Target, a phage tail assembly chaperone from an unclassified Pseudomonas (possibly one domain of it): MAKYLVLNDAREVVTQLIKGVHEILPNAVQIDDHRWYEVTQDNSCVWHLSEFGELTQRPKAVVDDGQLPSEFEREWRNQAVASTEWLVTRHRDEQGLDRPTTLTTEQFAELLTYRQALREWPQSPDFPSHEHRPPAPAWIADQTE

Starting binder, a 63-residue minibinder: NIRKERVFNYFKRLMKRSFSPEQFEKYVIIFYIIFIKLKDKMSAVELFYFFEELFLEVKKLLQ

A model of the two together, with the target as the first chain:
């Protein structure tokens, strides 16, 4: 039966398929049985299939599985802090112009408390579990720039 | 997109460690199909949390 390799955008092997056993994905490339079995038998490397049909091995990266969740949670935190900066700027401008502020004094204190909790989030023992993220004040979602 | 491929490969490694060989082969194909459909519609962060939830649901189902 015909043998296939599923390739990612870098033409690295994602998985292997057999016609009549699996649904053959549109990006799957047919190969000979010898090379297909070679790929299937060796999980110690990353396999690459060139546009010219050349099959080569690449080293697997040594990865810390905790690294990726922490990386994305730091990005979420950075974006959460940044997304509230305009509220601080607006409040300070309103005060500087001696105008009624859009946020109450209590709301502004909650905002600053939230932003500081976000800055400290990576130091929490619960980091990077997103169930334990600092809660945003409920009124933040109602604010429009 | 290198970051989105890192997300997929992370969950491939989790599935490899967490599932039987038979279940791994089934779910790596399923996750890859979903990845292809969603990678142009989601950021890397969104994909990560989507697949995290999906992986945990599948893991519960298989236990």
């Amino acid at each position: 039966m015909a043998k296939y390799l599923v390739l990612n955008d870098a033409r690295e092997v994602v998985t292997q398929l057999i016609k009549g056993v699996h649904e053959i994905l549109p990006n799957a490339v047919q190969i000979d049985d010898h090379r297909w079995y070679e790929v299937t038998q060796d999980n110690s490397c990353v396999w690459h299939l060139s546009e010219f049909g050349e099959l080569t091995q690449r080293p697997k990266a040594v990865v810390d599985d905790g690294q990726l969740p922490s990386e994305f949670e730091r990005e979420w935190r950075n974006q959460a802090v940044a997304s509230t900066e305009w509220l601080v700027t607006r409040h300070r401008d309103e005060q500087g112009l001696d105008r009624p502020t859009t946020l109450t004094t209590e709301q502004f204190a909650e905002l600053l408390t939230y932003r500081q909790a976000l800055r400290e989030w990576p130091q929490s023992p619960d980091f990077p579990s997103h169930e334990h993220r600092p809660p945003a004040p409920a009124w933040i979602a109602d604010q429009t720039e | 997109n290198i970051r989105k491929e890192r997300v997929f490969n992370y969950f491939k490694r989790l599935m490899k460690r967490s599932f039987s060989p038979e279940q791994f082969e089934k779910y790596v194909i399923i996750f890859y199909i979903i990845f292809i459909k969603l990678k142009d519609k989601m950021s890397a962060v969104e994909l990560f949390y989507f697949f995290e939830e999906l992986f945990l649901e599948v893991k519960k189902l298989l236990q």

The site combines helices, strands and loops of the target. Binder helices 1 and 3 meet a helical patch around target Leu68, Pro69 and Phe72, while helices 1 and 2 reach the strands bearing target Val6, Val14 and Leu17. Acidic target residues, including Asp9, Asp65 and Glu71, face basic side chains on the binder.

Every structure and binding effect here is predicted by computation, not measured. Each mutant is built on, and compared with, the best design so far, called the baseline.

## Mutant 1

Binder Arg17, in helix 1, forms a salt bridge with target Asp65. What happens to binding with p.Arg17Phe?

Result: Predicted binding deteriorates, and the baseline stays. No reliable pose emerges, probably because a neutral ring cannot replace the charge pairing with aspartate.

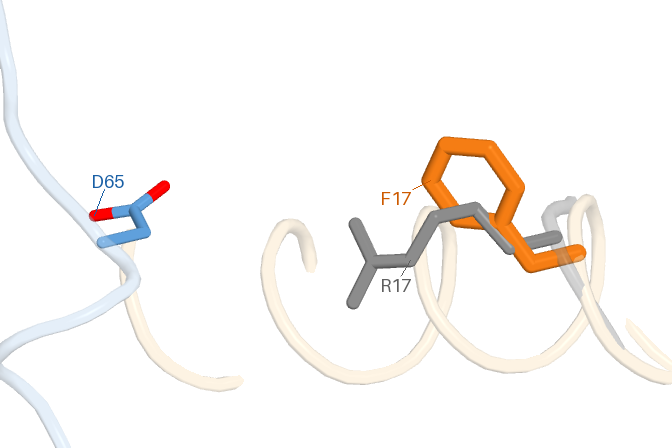
p.Arg17Phe beside Asp65, with the old side chain gray, the new one orange and target residues blue. Each close-up shows one of several predicted models, with close polar atoms joined by dashes; the text counts only contacts that most of the models share.

## Mutant 2

Binder Glu57, in helix 3, makes no lasting contact with the target. Is the charge reversal p.Glu57Lys bad news for binding?

Result: It is predicted to be neither good nor bad, and is not kept. Lysine finds no steady partner either, so the charge here seems to matter little.

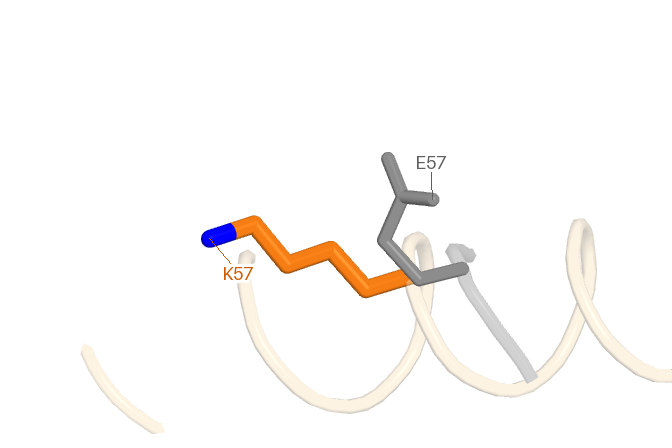
p.Glu57Lys, with no target residue near enough to draw.

## Mutant 3

Binder Val28, in helix 2, grazes target Val14 and Thr15. Would you class p.Val28Gln as affinity-enhancing, affinity-reducing or neutral?

Result: Affinity-reducing, by prediction, so valine stays. The mutant has no convincing placement. A longer side chain may fit poorly beside the target strand.

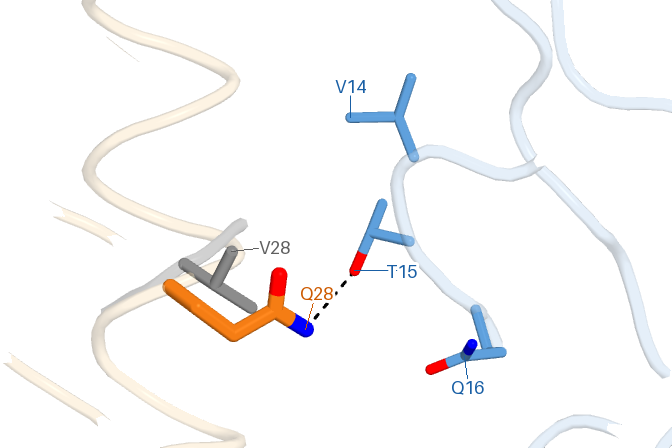
p.Val28Gln near target Val14, Thr15 and Gln16.

## Mutant 4

In binder helix 2, Tyr32 rests on target Val6 and Val14 and hydrogen-bonds to Asn27 and the Leu7 backbone. Binder Lys39, further along, pairs with target Asp9. Is it true that p.Tyr32Thr with p.Lys39Tyr binds more poorly than the baseline?

Result: Yes, in the prediction, and both edits are dropped. The pose becomes uncertain. Threonine lacks the ring's reach and tyrosine lacks lysine's charge, so either could be responsible.

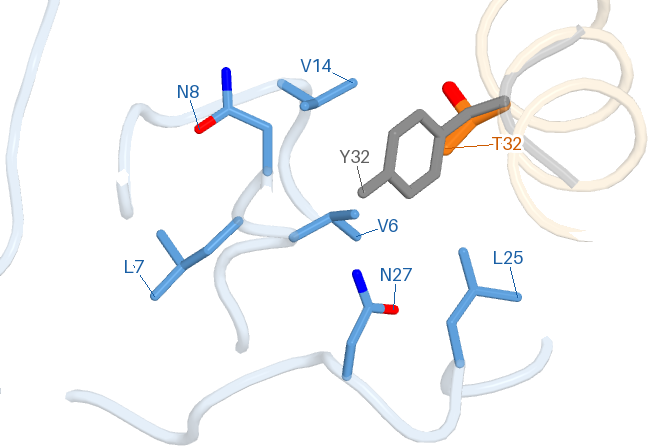
p.Tyr32Thr laid onto the earlier design's pose, near target Val6, Leu7, Val14 and Asn27.

## Mutant 5

Binder Lys39, with its salt bridge to target Asp9, now changes alone. If we introduce p.Lys39Asn, does binding go down?

Result: Yes, predicted binding drops, and lysine stays. No dependable pose is found. Asparagine is polar but neutral, which suggests that polarity cannot substitute for the salt bridge.

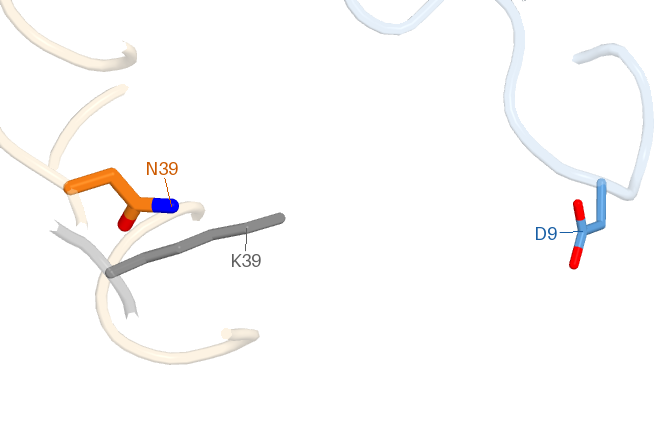
p.Lys39Asn beside target Asp9.

## Mutant 6

We return to binder Arg17 and its pairing with target Asp65. How would p.Arg17Lys change engagement with the target?

Result: Predicted engagement is essentially unchanged, and the baseline stands. Lysine preserves the salt bridge. Taken with the phenylalanine mutant, this points to a need for positive charge, which either basic residue supplies.

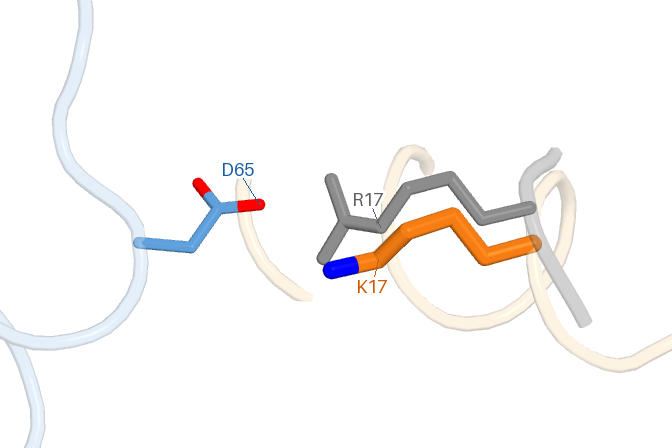
p.Arg17Lys beside target Asp65.

## Mutant 7

Binder Lys12, in helix 1, hydrogen-bonds to the backbone of target Val14. What becomes of binding with p.Lys12Phe?

Result: Predicted binding deteriorates sharply, and the edit is discarded. The model cannot place the binder with confidence. Phenylalanine's side chain has no hydrogen-bond donor, and its bulk may also crowd the strand.

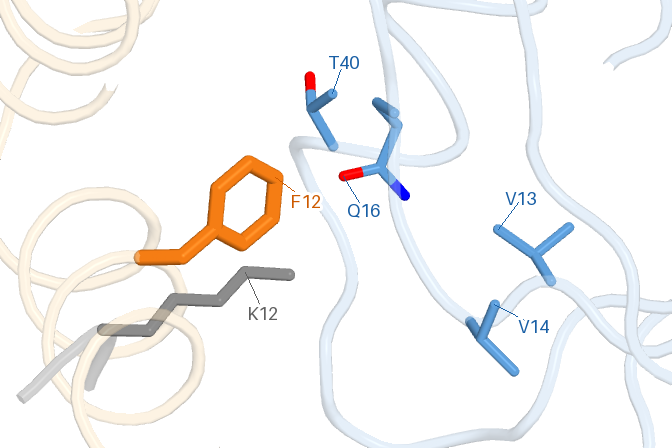
p.Lys12Phe near target Val13, Val14, Gln16 and Thr40.

## Mutant 8

Binder Val7, in helix 1, lies against target Phe72. Is p.Val7Trp bad news for binding?

Result: Yes, very bad news in the prediction, so valine remains. No trustworthy pose results. Both side chains are hydrophobic, making size the likely problem: tryptophan's double ring may not fit where valine does.

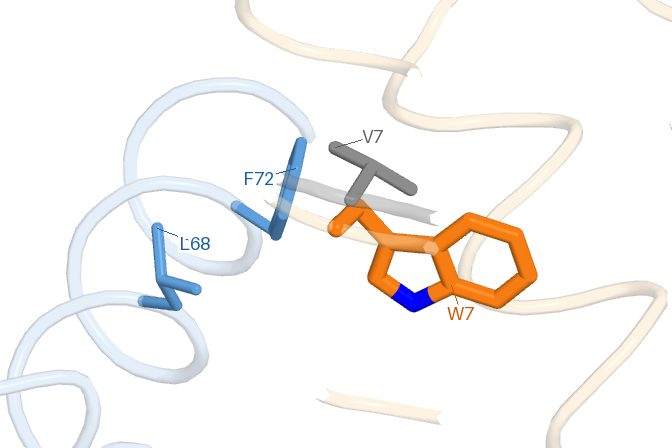
p.Val7Trp near target Leu68 and Phe72.

## Mutant 9

Binder Val28 only brushes target Val14 and Thr15. Does p.Val28Trp enhance affinity, reduce it or leave it alone?

Result: It reduces predicted affinity and is set aside, with the binder's placement again in doubt. Polar glutamine and aromatic tryptophan both exceed valine in size, so space is probably limited. Light contact need not mean spare room.

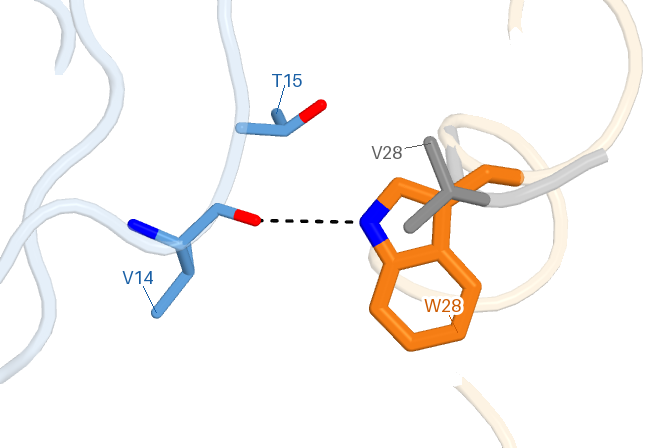
p.Val28Trp near target Val14 and Thr15.

## Mutant 10

Binder Arg6, in helix 1, makes a salt bridge with target Glu71. Would a colleague be right to expect poorer binding from p.Arg6Lys?

Result: No, predicted binding is comparable, and the baseline is retained. Lysine loses the bridge and merely skims target Leu68. The pairing seems dispensable, perhaps because binder Arg3 also engages Glu71.

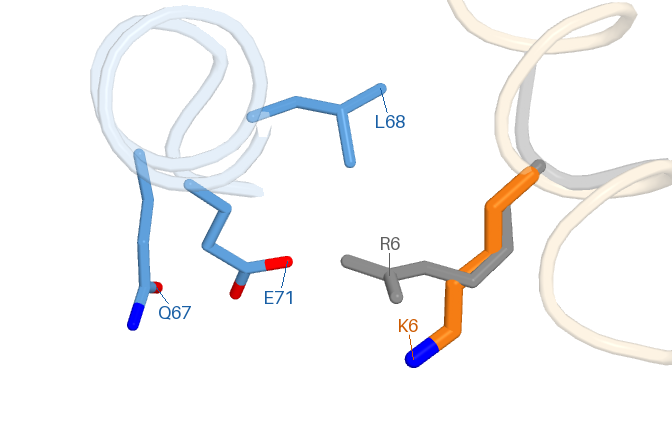
p.Arg6Lys near target Gln67, Leu68 and Glu71.

## Mutant 11

In binder helix 1, Glu5 touches and hydrogen-bonds to target Asn8, close to the like charge of Asp9. Binder Phe8 leans on target Val14. If we combine p.Glu5His and p.Phe8Tyr, does binding fall?

Result: Yes, it is predicted to fall, and neither edit survives. There is no secure pose to inspect. Histidine might disturb the Asn8 contact, or tyrosine's hydroxyl might suit valine poorly, but the pair cannot tell us which.

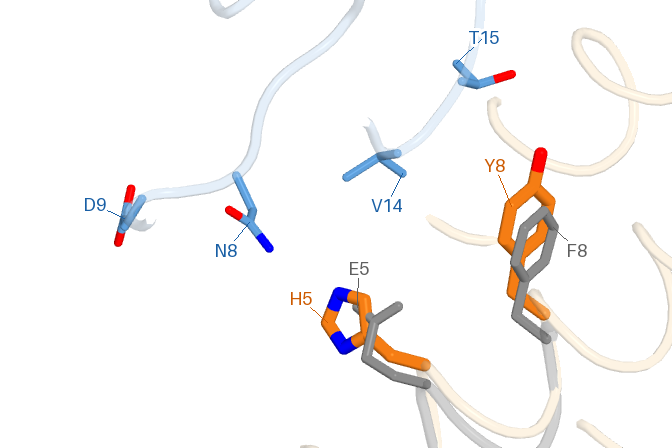
p.Glu5His and p.Phe8Tyr near target Asn8, Asp9, Val14 and Thr15.

## Mutant 12

Binder Val45, in helix 3, sits against target Phe72. How would p.Val45Met alter engagement?

Result: It strengthens predicted engagement, and this mutant becomes the baseline. Methionine keeps target Phe72 and also reaches Glu75, Trp76 and Gln79. Its long, flexible, nonpolar chain probably covers a stretch of the target helix that valine cannot reach.

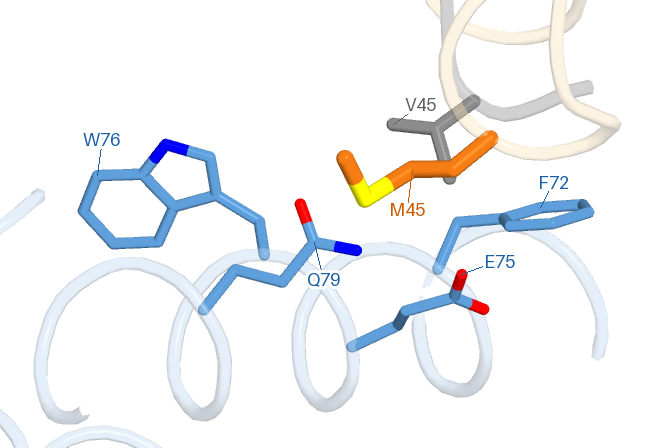
p.Val45Met with target Phe72, Glu75, Trp76 and Gln79.

## Mutant 13

Binder Lys16, in helix 1, makes glancing contact with target Asn43. What happens to binding with p.Lys16Arg?

Result: Predicted binding stays level, so the edit is not adopted. Arginine settles against target Asn43 but also approaches the positive charge of target Lys60. Better packing and repulsion may cancel.

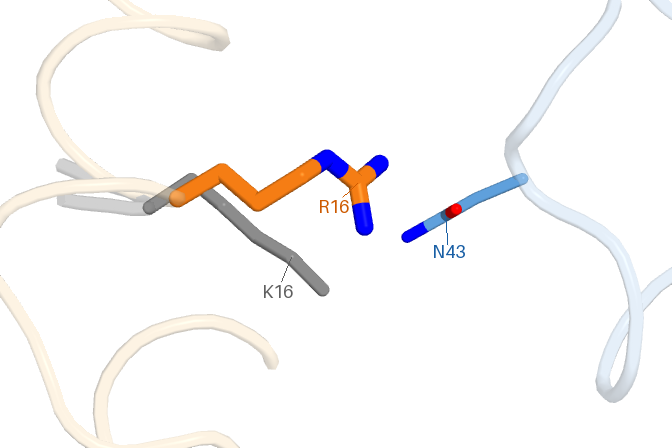
p.Lys16Arg beside target Asn43.

## Mutant 14

Binder Tyr10, in helix 1, packs against target Asp65, Leu68 and Pro69. Binder Glu52, in helix 3, just reaches target His130. Is p.Tyr10Lys with p.Glu52Thr bad news?

Result: Yes, predicted binding is far weaker, and both are dropped. No clear pose emerges. Losing a ring that covers the leucine and proline is a plausible cause, though neither edit is tested alone.

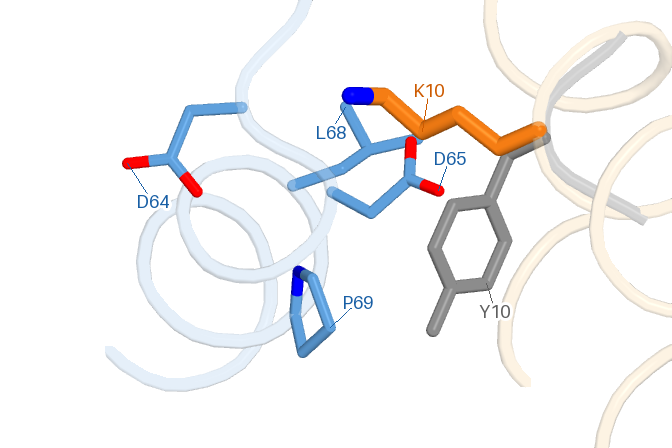
p.Tyr10Lys laid onto the earlier design's pose, near target Asp64, Asp65, Leu68 and Pro69.

## Mutant 15

Binder Lys39 still pairs with target Asp9. Should we class p.Lys39Gln as enhancing, reducing or neutral for affinity?

Result: Affinity-reducing, as computed, so lysine is kept. Glutamine holds no steady contact, and binder Tyr32 loses its hydrogen bond to the target Leu7 backbone. Both neutral amides fall short of lysine, suggesting that the charge pair helps seat helix 2.

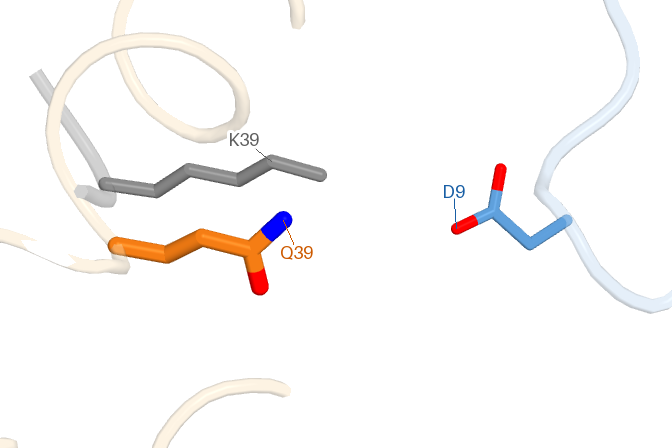
p.Lys39Gln beside target Asp9.

## Mutant 16

Binder Glu52 has only slight contact with target His130. Is it true that p.Glu52Leu binds more poorly than the baseline?

Result: No, it is predicted to bind more strongly, and it becomes the baseline, with Met45 retained. Leucine packs against target His130. A sizeable nonpolar side chain probably suits the histidine ring better than a carboxylate, which prefers water.

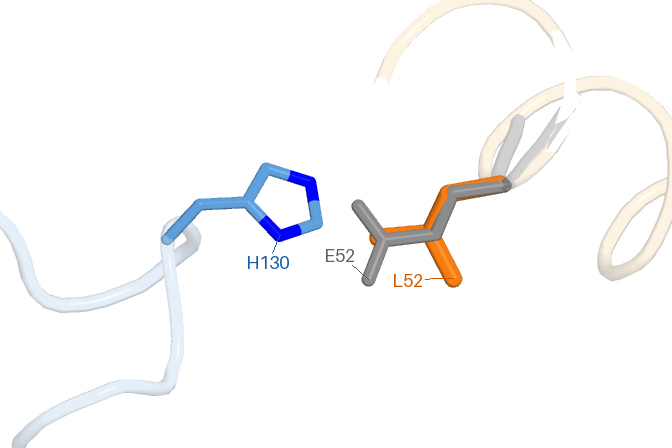
p.Glu52Leu beside target His130.

## Mutant 17

Binder Phe8 contacts target Val14, while binder Phe48, in helix 3, covers target Leu68, Pro69 and Phe72. If we introduce p.Phe8Tyr and p.Phe48Tyr, does binding go down?

Result: Yes, the prediction drops, and both phenylalanines stay. Tyr8 only grazes target Val14 and Thr15, and Tyr48 loses Leu68. Among other changes, binder Arg13 gains packing against target Asp65, but the Lys39 salt bridge and Tyr32's bond to the target backbone disappear. Added hydroxyls may unsettle nonpolar packing, although neither edit is isolated.

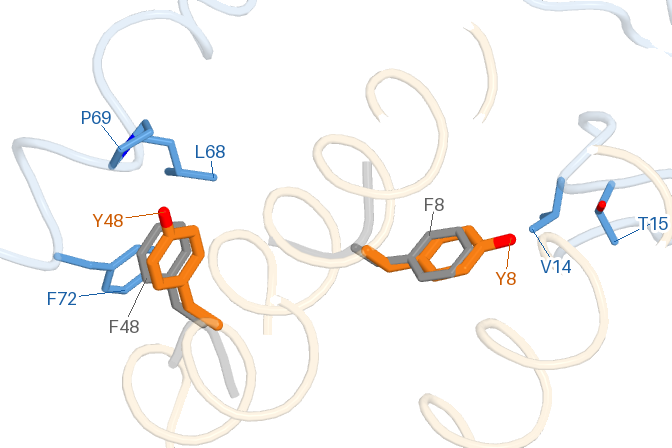
p.Phe8Tyr and p.Phe48Tyr near target Val14, Thr15, Leu68, Pro69 and Phe72.

## Mutant 18

Binder Lys16 lightly touches target Asn43, and binder Leu56, in helix 3, has no stable target contact. How would p.Lys16Arg with p.Leu56Glu change engagement?

Result: Predicted engagement strengthens, and both edits enter the baseline. Arginine lies against target Asn43, while glutamate gains no steady partner. The arginine edit alone was neutral on an earlier baseline, so the glutamate or the combination may matter. The contacts do not explain the gain.

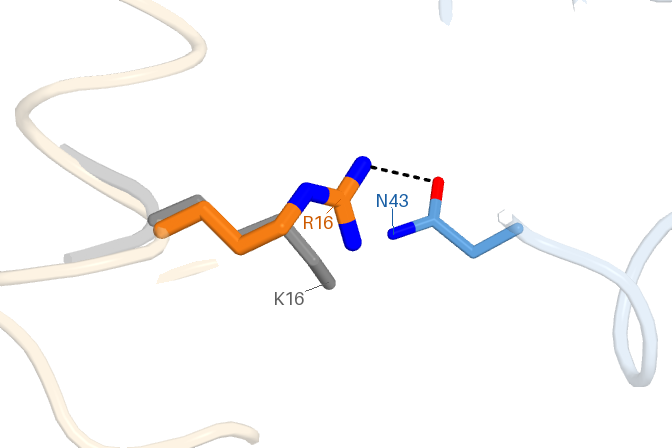
p.Lys16Arg beside target Asn43.

## Mutant 19

Binder Arg16 rests on target Asn43. Binder Tyr32 packs against target Val6 and Val14, with hydrogen bonds to Asn27 and the Leu7 backbone. What happens to binding with p.Arg16Leu and p.Tyr32His?

Result: Predicted binding deteriorates greatly, and the baseline stands. The pose shifts, leaving Leu16 without steady contact and His32 just brushing target Gln16 and Leu17. Binder Phe8 leaves target Val14, binder Arg17 loses its salt bridge, and binder Arg13 nears the like charge of target Lys60. Losing tyrosine's anchoring contacts could explain the shift, but the leucine may contribute.

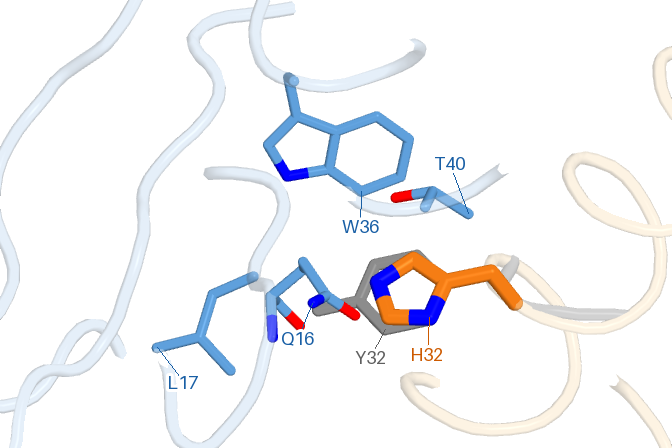
p.Tyr32His near target Gln16, Leu17, Trp36 and Thr40, with the old binder laid onto the new pose.

## What the target wants

The best design is mutant 18, carrying p.Lys16Arg, p.Val45Met, p.Glu52Leu and p.Leu56Glu. Its predicted binding is far better than the starting binder's, and its interface is modelled with confidence.

Final sequence: NIRKERVFNYFKRLMRRSFSPEQFEKYVIIFYIIFIKLKDKMSAMELFYFFLELFEEVKKLLQ

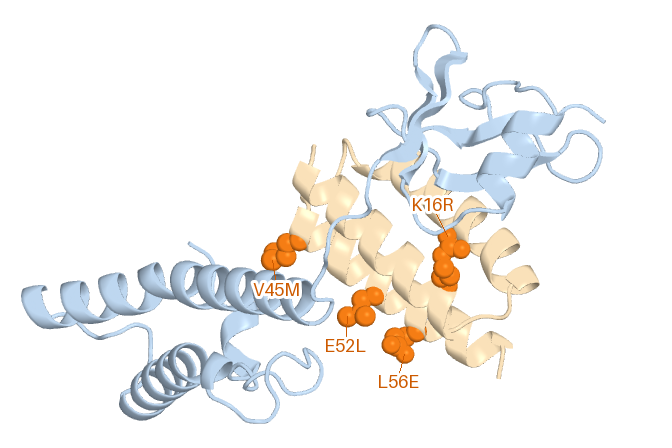
The final complex, with the target pale blue, the binder pale orange and side chains that differ from the start as orange spheres.

The predictions favor nonpolar packing matched to the available space. Around target Phe72, that means compact valine at binder position 7 and longer methionine at 45, which extends to target Trp76 and Gln79. Leucine at binder position 52 suits target His130. Binder Phe8, Tyr10, Tyr32 and Phe48 provide broad ring contacts and look worth keeping, though each is changed only alongside another edit.

They also favor particular polar partners: lysine at binder position 39 for target Asp9, either arginine or lysine at 17 for target Asp65, and lysine at 12 for the target Val14 backbone. Binder Arg16 and Glu56 are supported as a pair, while positions 6 and 57 tolerate lysine.

The changes to avoid, according to these predictions, are added bulk at binder positions 7 and 28, neutral replacements at 17 and 39, and a ring in place of the hydrogen-bond donor at 12.